User: The target is a universal stress protein from Burkholderiales.

Target sequence: MFKHILVPVDGSKTSMLAVSKAAALAKTFGSAVTAVSVIDPYPFTGVGADFVYGQAQYAHAAAAQANAALDAARNAMTEAGVPVSTVVGEGQPVHDGILRAQQSAGADLIVMGSHGRRGLQRLVLGSVTQRVLGAVHVPVLVVRD

Starting minibinder sequence: MSEEEEEEEEEEEEEEEEELVEELWLPFGSDLNPDEILQARRDQLAIAREFIRAYGAIGLDVVAEFEEIEDDDDDNGGLRFSLYDRREDDQ

In silico complex, binder last:
Amino acid sequence: MFKHILVPVDGSKTSMLAVSKAAALAKTFGSAVTAVSVIDPYPFTGVGADFVYGQAQYAHAAAAQANAALDAARNAMTEAGVPVSTVVGEGQPVHDGILRAQQSAGADLIVMGSHGRRGLQRLVLGSVTQRVLGAVHVPVLVVRD
Amino acid sequence: MSEEEEEEEEEEEEEEEEELVEELWLPFGSDLNPDEILQARRDQLAIAREFIRAYGAIGLDVVAEFEEIEDDDDDNGGLRFSLYDRREDDQ
Repeated sequence: MFKHILVPVDGSKTSMLAVSKAAALAKTFGSAVTAVSVIDPYPFTGVGADFVYGQAQYAHAAAAQANAALDAARNAMTEAGVPVSTVVGEGQPVHDGILRAQQSAGADLIVMGSHGRRGLQRLVLGSVTQRVLGAVHVPVLVVRD
Repeated sequence: MSEEEEEEEEEEEEEEEEELVEELWLPFGSDLNPDEILQARRDQLAIAREFIRAYGAIGLDVVAEFEEIEDDDDDNGGLRFSLYDRREDDQ
């Protein structure tokens, strides 16, 4: 039924639960998976003055964190025998990057966590997840911890 | 018993044992005409059945609840499909 699953990851516990669920479902559906980690390329200007060097350090750290999350997702899919691609996306706000990745990959299902790095109550959806649900035109499976 | 109104409002139970497994959101898209909405509902139900089957193949026996989400000015309408672990309901 589903040919291509998009899995947004940010290294959080719930995003890794989403990765595990996507791996199991992809095996059942015969799907390929694209894992996407979205970074904000232009963080807020709360540090405007003298921030030029800090911007370079931010970009390096953000890319390192994104790649670590993508490596974990790739390993999980490889262990499950699921075809996987990884991509670093960019978006401000983050949910726009997720939507663009869905369209670019041609994903017909998104599997994502109920909240990101902020660690909300289990019954509360994170803002990124809520925004994706309001804008997307494909099914979304929301995984809770 | 019918006069004995429990004070459930004051004693909120912590449902640490309720196992909402996942939520499946099946959007319609915006600006659908009635025929397109009807087809989208059929497609959503077919998708929900496939997810229940897939969970069964993974060894999870889930119970599903449906909620229709109304179209909003800024949000797509759709069907929200809540999945619960059935073993918690049995015991």

All structures and outcomes here are a model's predictions, not laboratory measurements.

The first candidate is D74T, where the binder's loop residue Asp74 grazes target Gly134. Is it predicted to bind worse than the starting design?

Expert: No, it is predicted to be equivalent. Thr74 only brushes target Leu133 and Gly134, so this position probably contributes little. The starting design remains the running best.

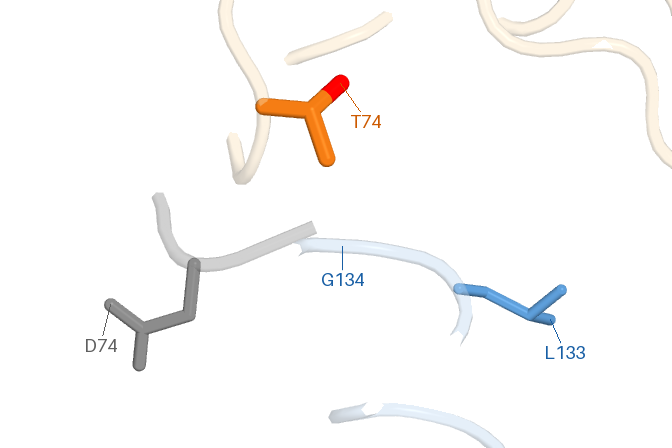
D74T is shown near target Leu133 and Gly134, with the old side chain gray, the new one orange and target residues blue. The close-ups each come from a single predicted structure, whose polar contacts are dashed; only those that persist from model to model count as bonds in the text.

User: Y55V changes Tyr55, in the binder's first helix, which rests against target Lys21. Does predicted binding match, exceed or fall short of the running best?

Expert: It falls short in the model. Val55 has no stable target contact, and binder Phe51 and Ala54 lose their packing on target Leu109 and Thr28. Valine is probably too short to replace the ring.

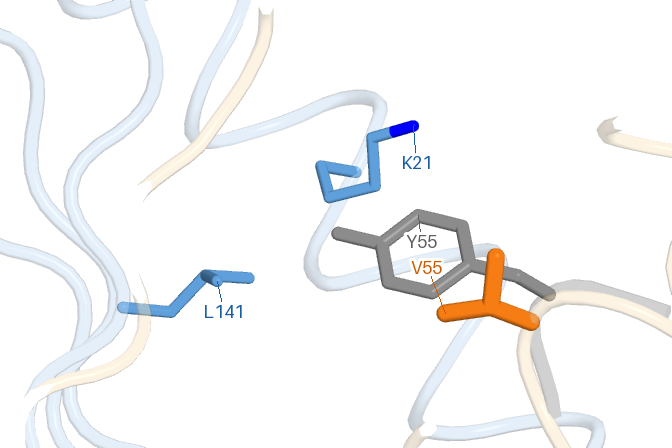
Y55V is shown with target Lys21 and Leu141.

User: Binder Asn76, in a loop, skims target Gly134, Ala135 and Val136. Is N76S predicted to bind more strongly?

Expert: No, predicted binding is comparable, so the mutation is not kept. Ser76 grazes only Gly134, suggesting those light contacts matter little.

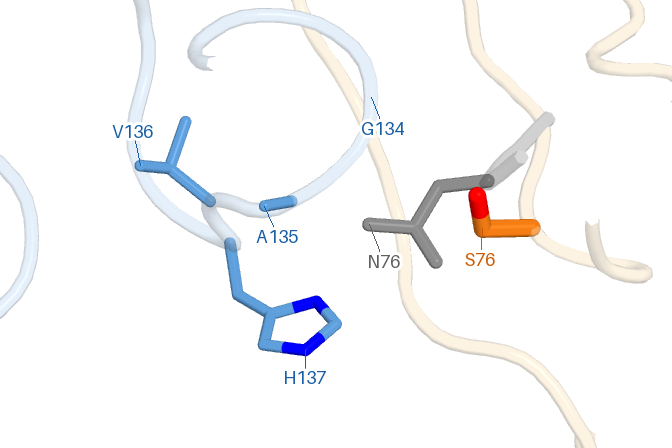
N76S is shown beside target residues Gly134 to His137.

User: Glu22, in the binder's first strand, lies against target Lys21, Leu141 and Val143 and forms a salt bridge with that lysine. Which way does E22D move predicted binding?

Expert: Upward: predicted binding improves greatly, and E22D becomes the running best. Asp22 keeps the salt bridge and the Val143 contact, gives up Leu141, and hydrogen-bonds to the backbone of target Arg144. Binder Leu20 gains packing on target Arg122 and Leu123, plus a backbone hydrogen bond to Arg144. The shorter acid probably seats this end of the strand more snugly without sacrificing the charge pair.

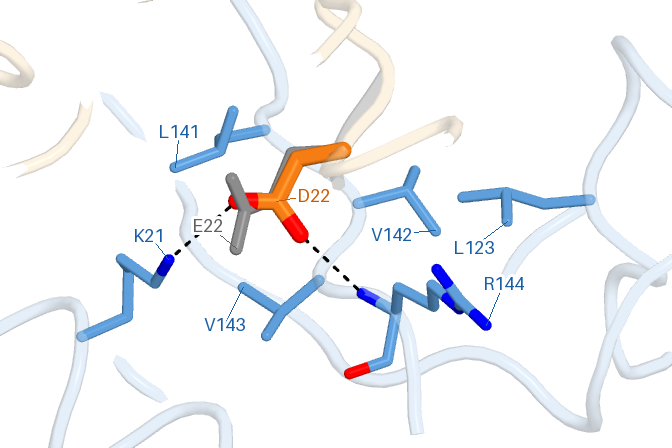
E22D is shown with target Lys21, Leu141, Val143 and Arg144.

User: Binder Trp25 covers target Leu125 and Leu133 and pairs its backbone with Val140. Does W25Y strengthen the predicted hold?

Expert: No, it stays roughly where it was in the model, so Trp25 remains. Tyr25 keeps the backbone pairing and Leu133, trading Leu125 for target Val142. Either aromatic ring seems able to cover this hydrophobic patch.

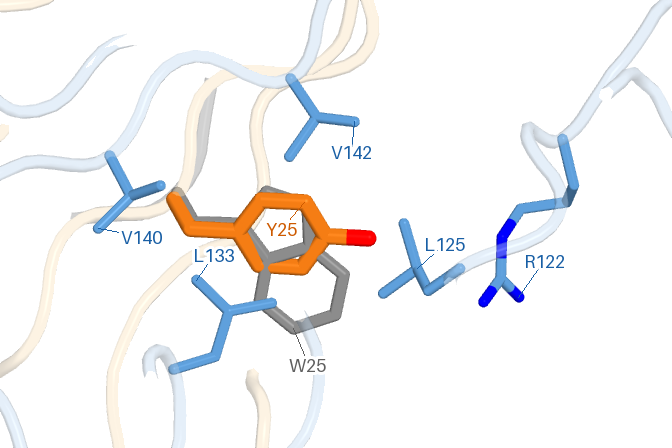
W25Y is shown with target Leu125, Leu133, Val140 and Val142.

User: Leu24, on the same binder strand, sits against target Leu141. Is L24Q predicted to bind worse than the running best?

Expert: Yes, predicted binding is far worse. The binder adopts a different pose, with Gln24 hydrogen-bonding to the backbone of target Gly54. A polar amide probably suits the greasy Leu141 surface poorly, undermining the original arrangement.

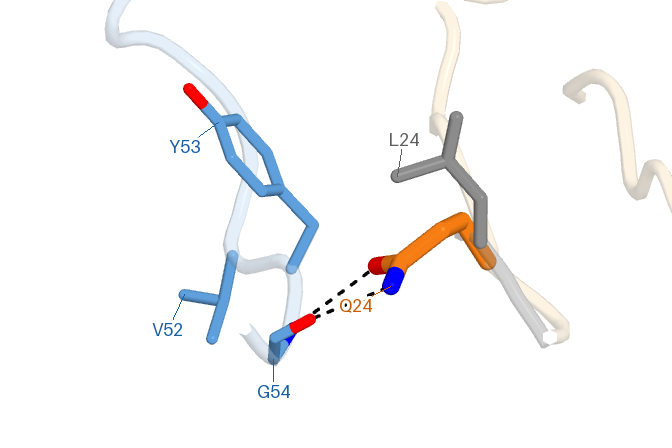
L24Q is shown near target Val52, Tyr53 and Gly54, with the old binder overlaid on the new pose.

User: Ala54, in the binder's helix, nestles against target Thr28 and Phe29. Does A54H retain, exceed or fall short of the running best's predicted binding?

Expert: It is predicted to fall short. His54 touches target Ala24, Leu25 and Thr28 and hydrogen-bonds to the threonine, but binder Tyr55 loses target Lys21 and Leu25, and binder Trp25 loses Leu125. The bulkier ring may displace its neighbors, costing more than the new contacts return.

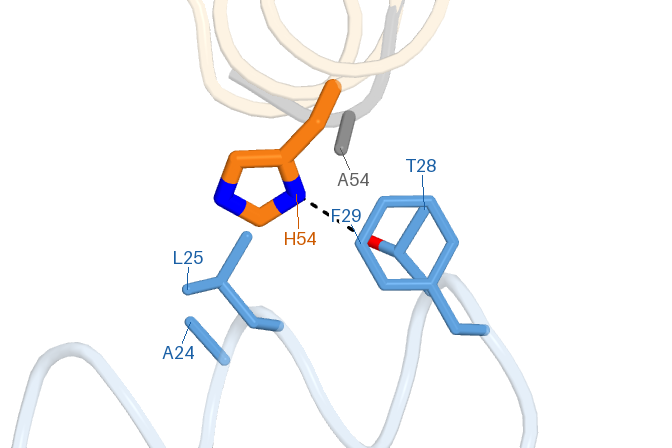
A54H is shown with target Ala24, Leu25, Thr28 and Phe29.

User: The binder's loop residue Glu19 forms a salt bridge with target Arg144. Is E19K expected to bind more strongly?

Expert: No, it appears comparable in the prediction and is not kept. Lys19 finds no lasting partner, and binder Leu20 loses target Arg122. Since reversing the charge is tolerated, this salt bridge seems dispensable.

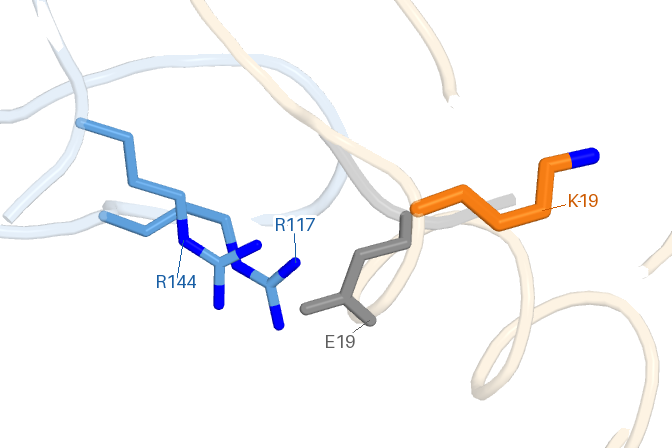
E19K is shown with target Arg117 and Arg144.

User: Phe51, in the binder's helix, contacts target Phe2, Phe29, Leu109 and Leu141. In which direction does F51Y shift predicted binding, if any?

Expert: Downward: predicted binding deteriorates sharply. Tyr51 keeps Phe2 and Leu141 and picks up target Leu25, but loses Phe29 and Leu109. Binder Leu20 also lets go of target Arg122 and Leu123. The added hydroxyl is probably hard to accommodate in such a nonpolar pocket.

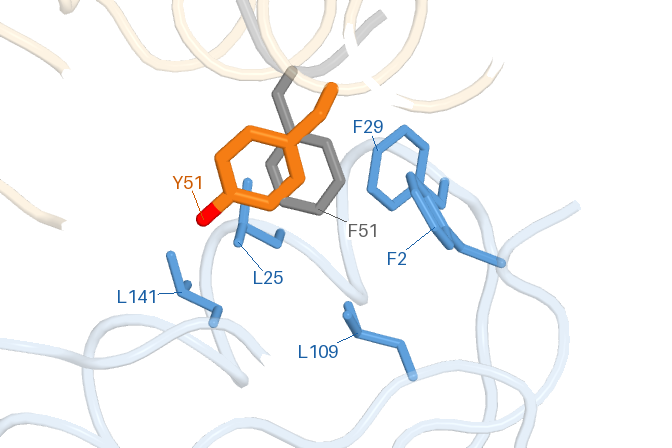
F51Y is shown among target Phe2, Leu25, Phe29, Leu109 and Leu141.

User: Glu50, in the same helix, leans on target Met1. Does E50P strengthen binding in the model?

Expert: No, predicted binding gets weaker. Pro50 still touches Met1, so the contacts do not explain it. Proline lacks the backbone NH that helices rely on, and may disturb the helix just before binder Phe51.

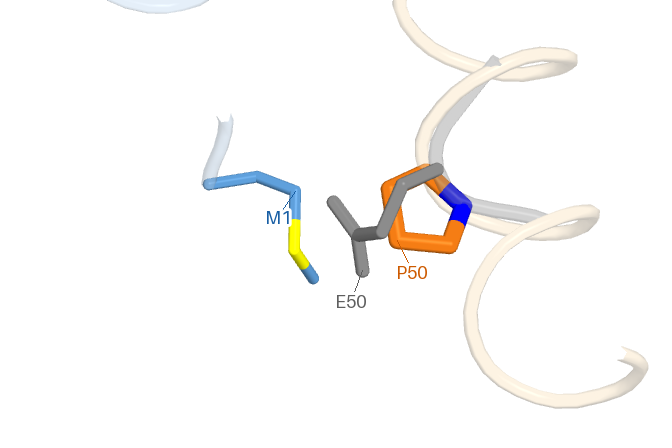
E50P is shown beside target Met1.

User: Binder Ile47, a turn earlier, meets target Phe2. Is I47L predicted to be a worse binder than the running best?

Expert: No, the prediction is equivalent, and Ile47 stays. Leu47 also meets Phe2, while binder Asn76 gains a hydrogen bond to target His137. Either branched hydrophobic residue seems to serve.

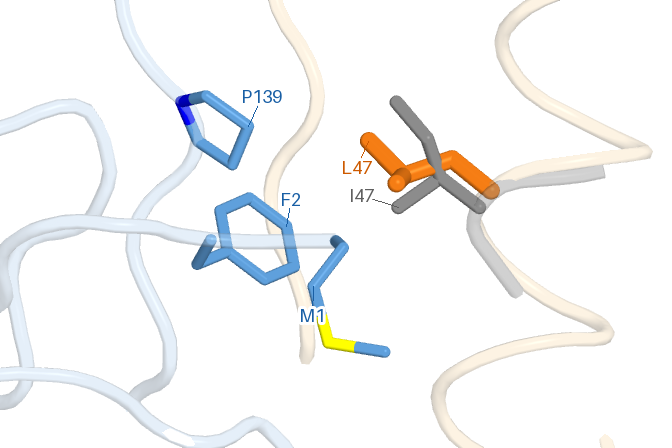
I47L is shown with target Met1, Phe2 and Pro139.

User: Val21, in the binder's first strand, only brushes target Lys21 and Arg144. Does V21P hold, raise or lower predicted binding?

Expert: It lowers it in the model. Pro21 grazes Arg144, but binder Leu20 loses its backbone hydrogen bond to that arginine. Binder Glu23 leaves target Leu123 and forms a salt bridge with Arg144. Proline's rigid ring probably distorts the backbone that positions both neighbors.

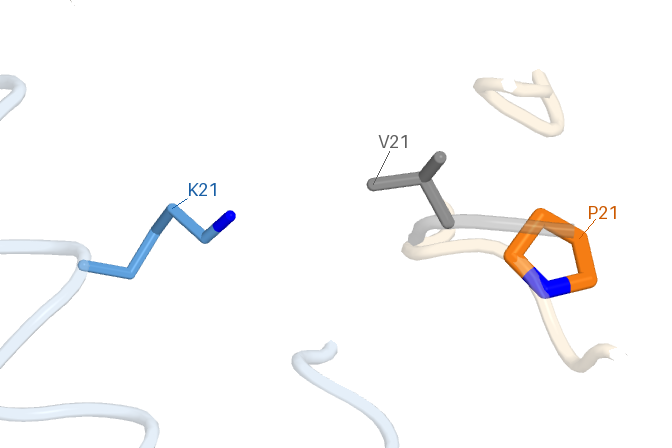
V21P is shown near target Lys21.

User: L24M returns to binder Leu24, which rests on target Leu141. Is this candidate predicted to bind more strongly?

Expert: No, it is predicted to bind more weakly. Met24 still contacts Leu141, but binder Glu23 loses its hydrogen bond to the backbone of target Leu123. Together with L24Q, this suggests that leucine's branched shape matters as well as its hydrophobicity.

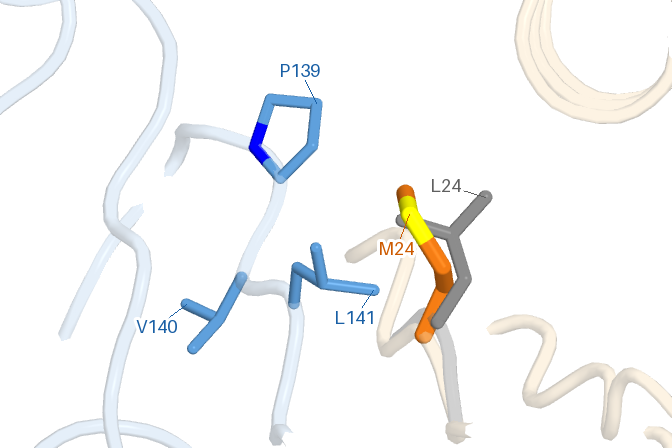
L24M is shown with target Pro139, Val140 and Leu141.

User: The binder's loop residue Leu20 lies against target Gln121, Arg122 and Leu123, with a backbone hydrogen bond to Arg144. Which way does predicted binding go with L20E?

Expert: Downward: modelled binding deteriorates. Glu20 leaves that target loop for a salt bridge with Arg144, and binder Glu23 does likewise, abandoning Leu123. The new charge pairs apparently cannot make up for the lost packing and hydrogen bonds.

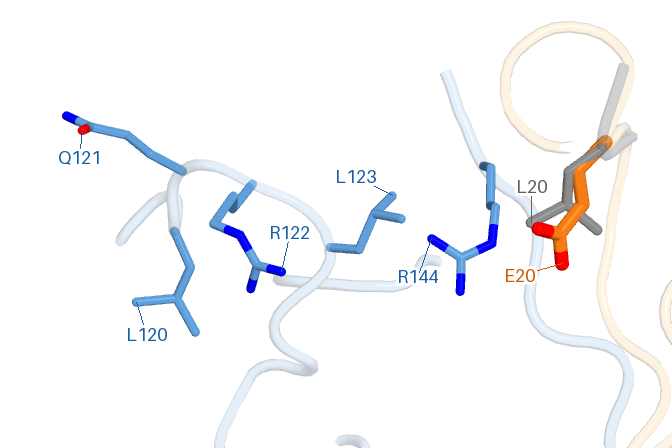
L20E is shown with target Gln121, Arg122, Leu123 and Arg144.

User: Pro27, just past the binder's first strand, presses on target His137 and Val138. Does P27I tighten the predicted grip?

Expert: Yes, it strengthens predicted binding, and P27I joins E22D in the running best. Ile27 only skims target Leu133, Val136, His137 and Val138, but binder Phe28 now packs against target Pro139. Removing proline may free the backbone to bring that ring into place.

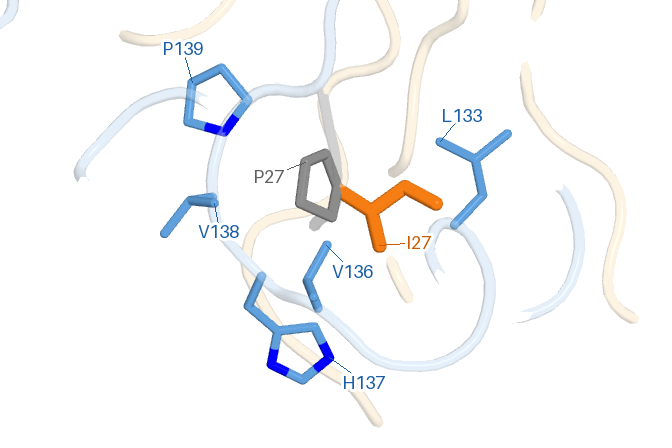
P27I is shown with target Leu133 and residues Val136 to Pro139.

User: The binder's own Met1 has no stable contact with the target. Is M1S expected to bind worse than the running best?

Expert: Yes, it is predicted to be far worse. Ser1 makes no lasting contact either. Binder Ile27 settles on target Leu133 and binder Phe28 loses target Pro139, but the contacts do not explain so large an effect from this position.

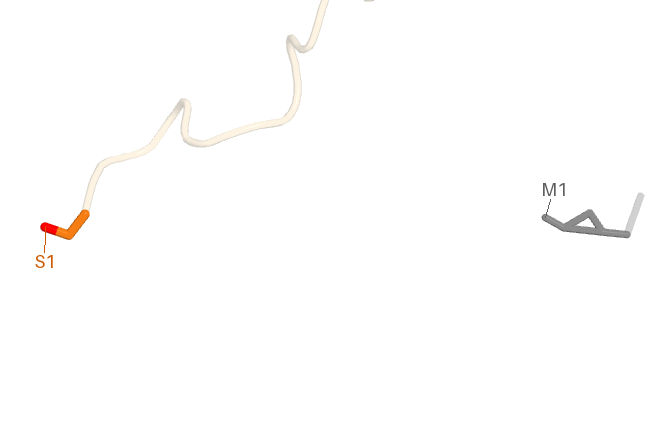
M1S is shown with the old binder overlaid on the new pose and no target residue close enough to draw.

User: Binder Glu16, in a loop, also lacks a consistent target partner. Does E16D retain, exceed or fall short of the running best's predicted binding?

Expert: It retains it in the model and is not adopted. Asp16 has no partner either, so shortening this acid probably changes little at the interface.

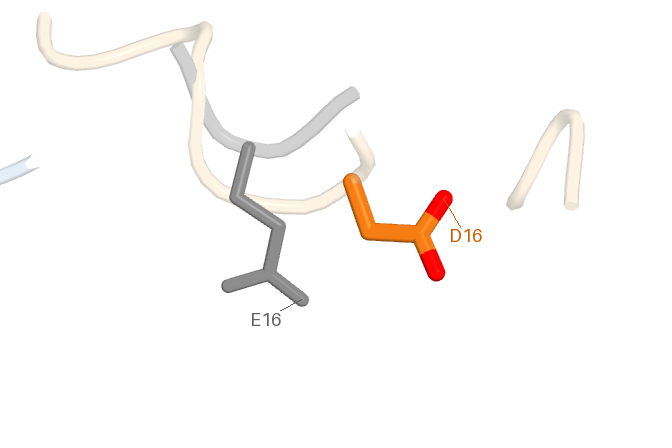
E16D is shown with the old binder overlaid on the new pose and no target residue nearby.

User: The binder's strand residue Glu23 packs against target Leu123, hydrogen-bonds to its backbone, and pairs backbone to backbone with Val142. Is E23V predicted to bind more strongly?

Expert: No, it is predicted to bind much more weakly. Val23 keeps the packing and strand pairing but loses the hydrogen bond to Leu123, and binder Phe28 slips off target Pro139. That bond also disappears with V21P, L24M and L20E, all predicted weaker, suggesting that the carboxylate is an important anchor.

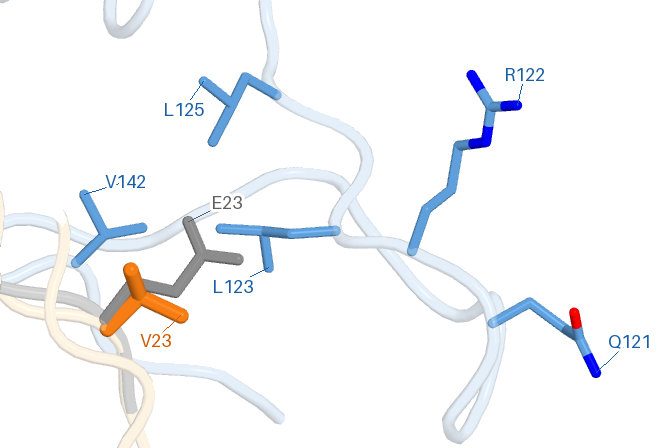
E23V is shown with target Arg122, Leu123, Leu125 and Val142.

User: Binder Asp72 sits in a loop without a regular target contact. Does D72E move predicted binding up or down?

Expert: The prediction shows no directional change, so Asp72 stays. Glu72 makes no lasting contact either, and a new hydrogen bond from binder Tyr84 to target Gln121 brings no evident benefit.

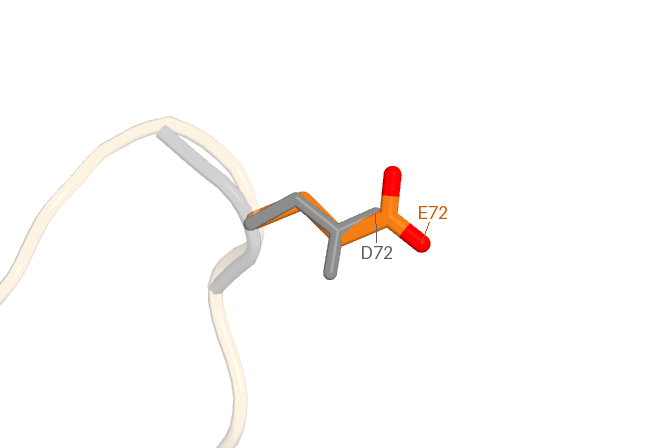
D72E is shown with no target residue close enough to draw.

User: Which design is best overall, and what does this target want from a binder?

Expert: The best is E22D+P27I, predicted to bind far better than the starting design, with a confidently modelled interface.

Final sequence: MSEEEEEEEEEEEEEEEEELVDELWLIFGSDLNPDEILQARRDQLAIAREFIRAYGAIGLDVVAEFEEIEDDDDDNGGLRFSLYDRREDDQ

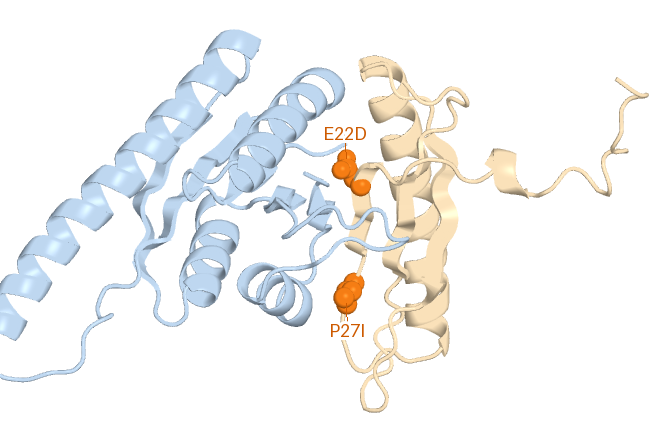
The final complex is shown with the target pale blue, the binder pale orange and the mutated side chains as orange spheres.

The predictions favor a binder strand that pairs with target Val140 and Val142. Along that stretch, they favor leucine at 20 against target Arg122 and Leu123, a short acid at 22 between Lys21 and the Arg144 backbone, and glutamate at 23 to reach the Leu123 backbone. They prefer leucine at 24 on target Leu141, accept tryptophan or tyrosine at 25 over Leu133, and favor isoleucine over proline at 27, with binder Phe28 on target Pro139.

On the binder's helix, they favor phenylalanine at 51 in the pocket of target Phe2, Phe29, Leu109 and Leu141, a small residue at 54, and tyrosine's reach at 55 toward target Lys21 and Leu25.

They disfavor polar groups at binder positions 24 and 51, proline at 21 or 50, trading Leu20's packing for a salt bridge and, for unclear reasons, serine at position 1. The mutations tried at loop positions 16, 19, 72, 74 and 76 make little predicted difference.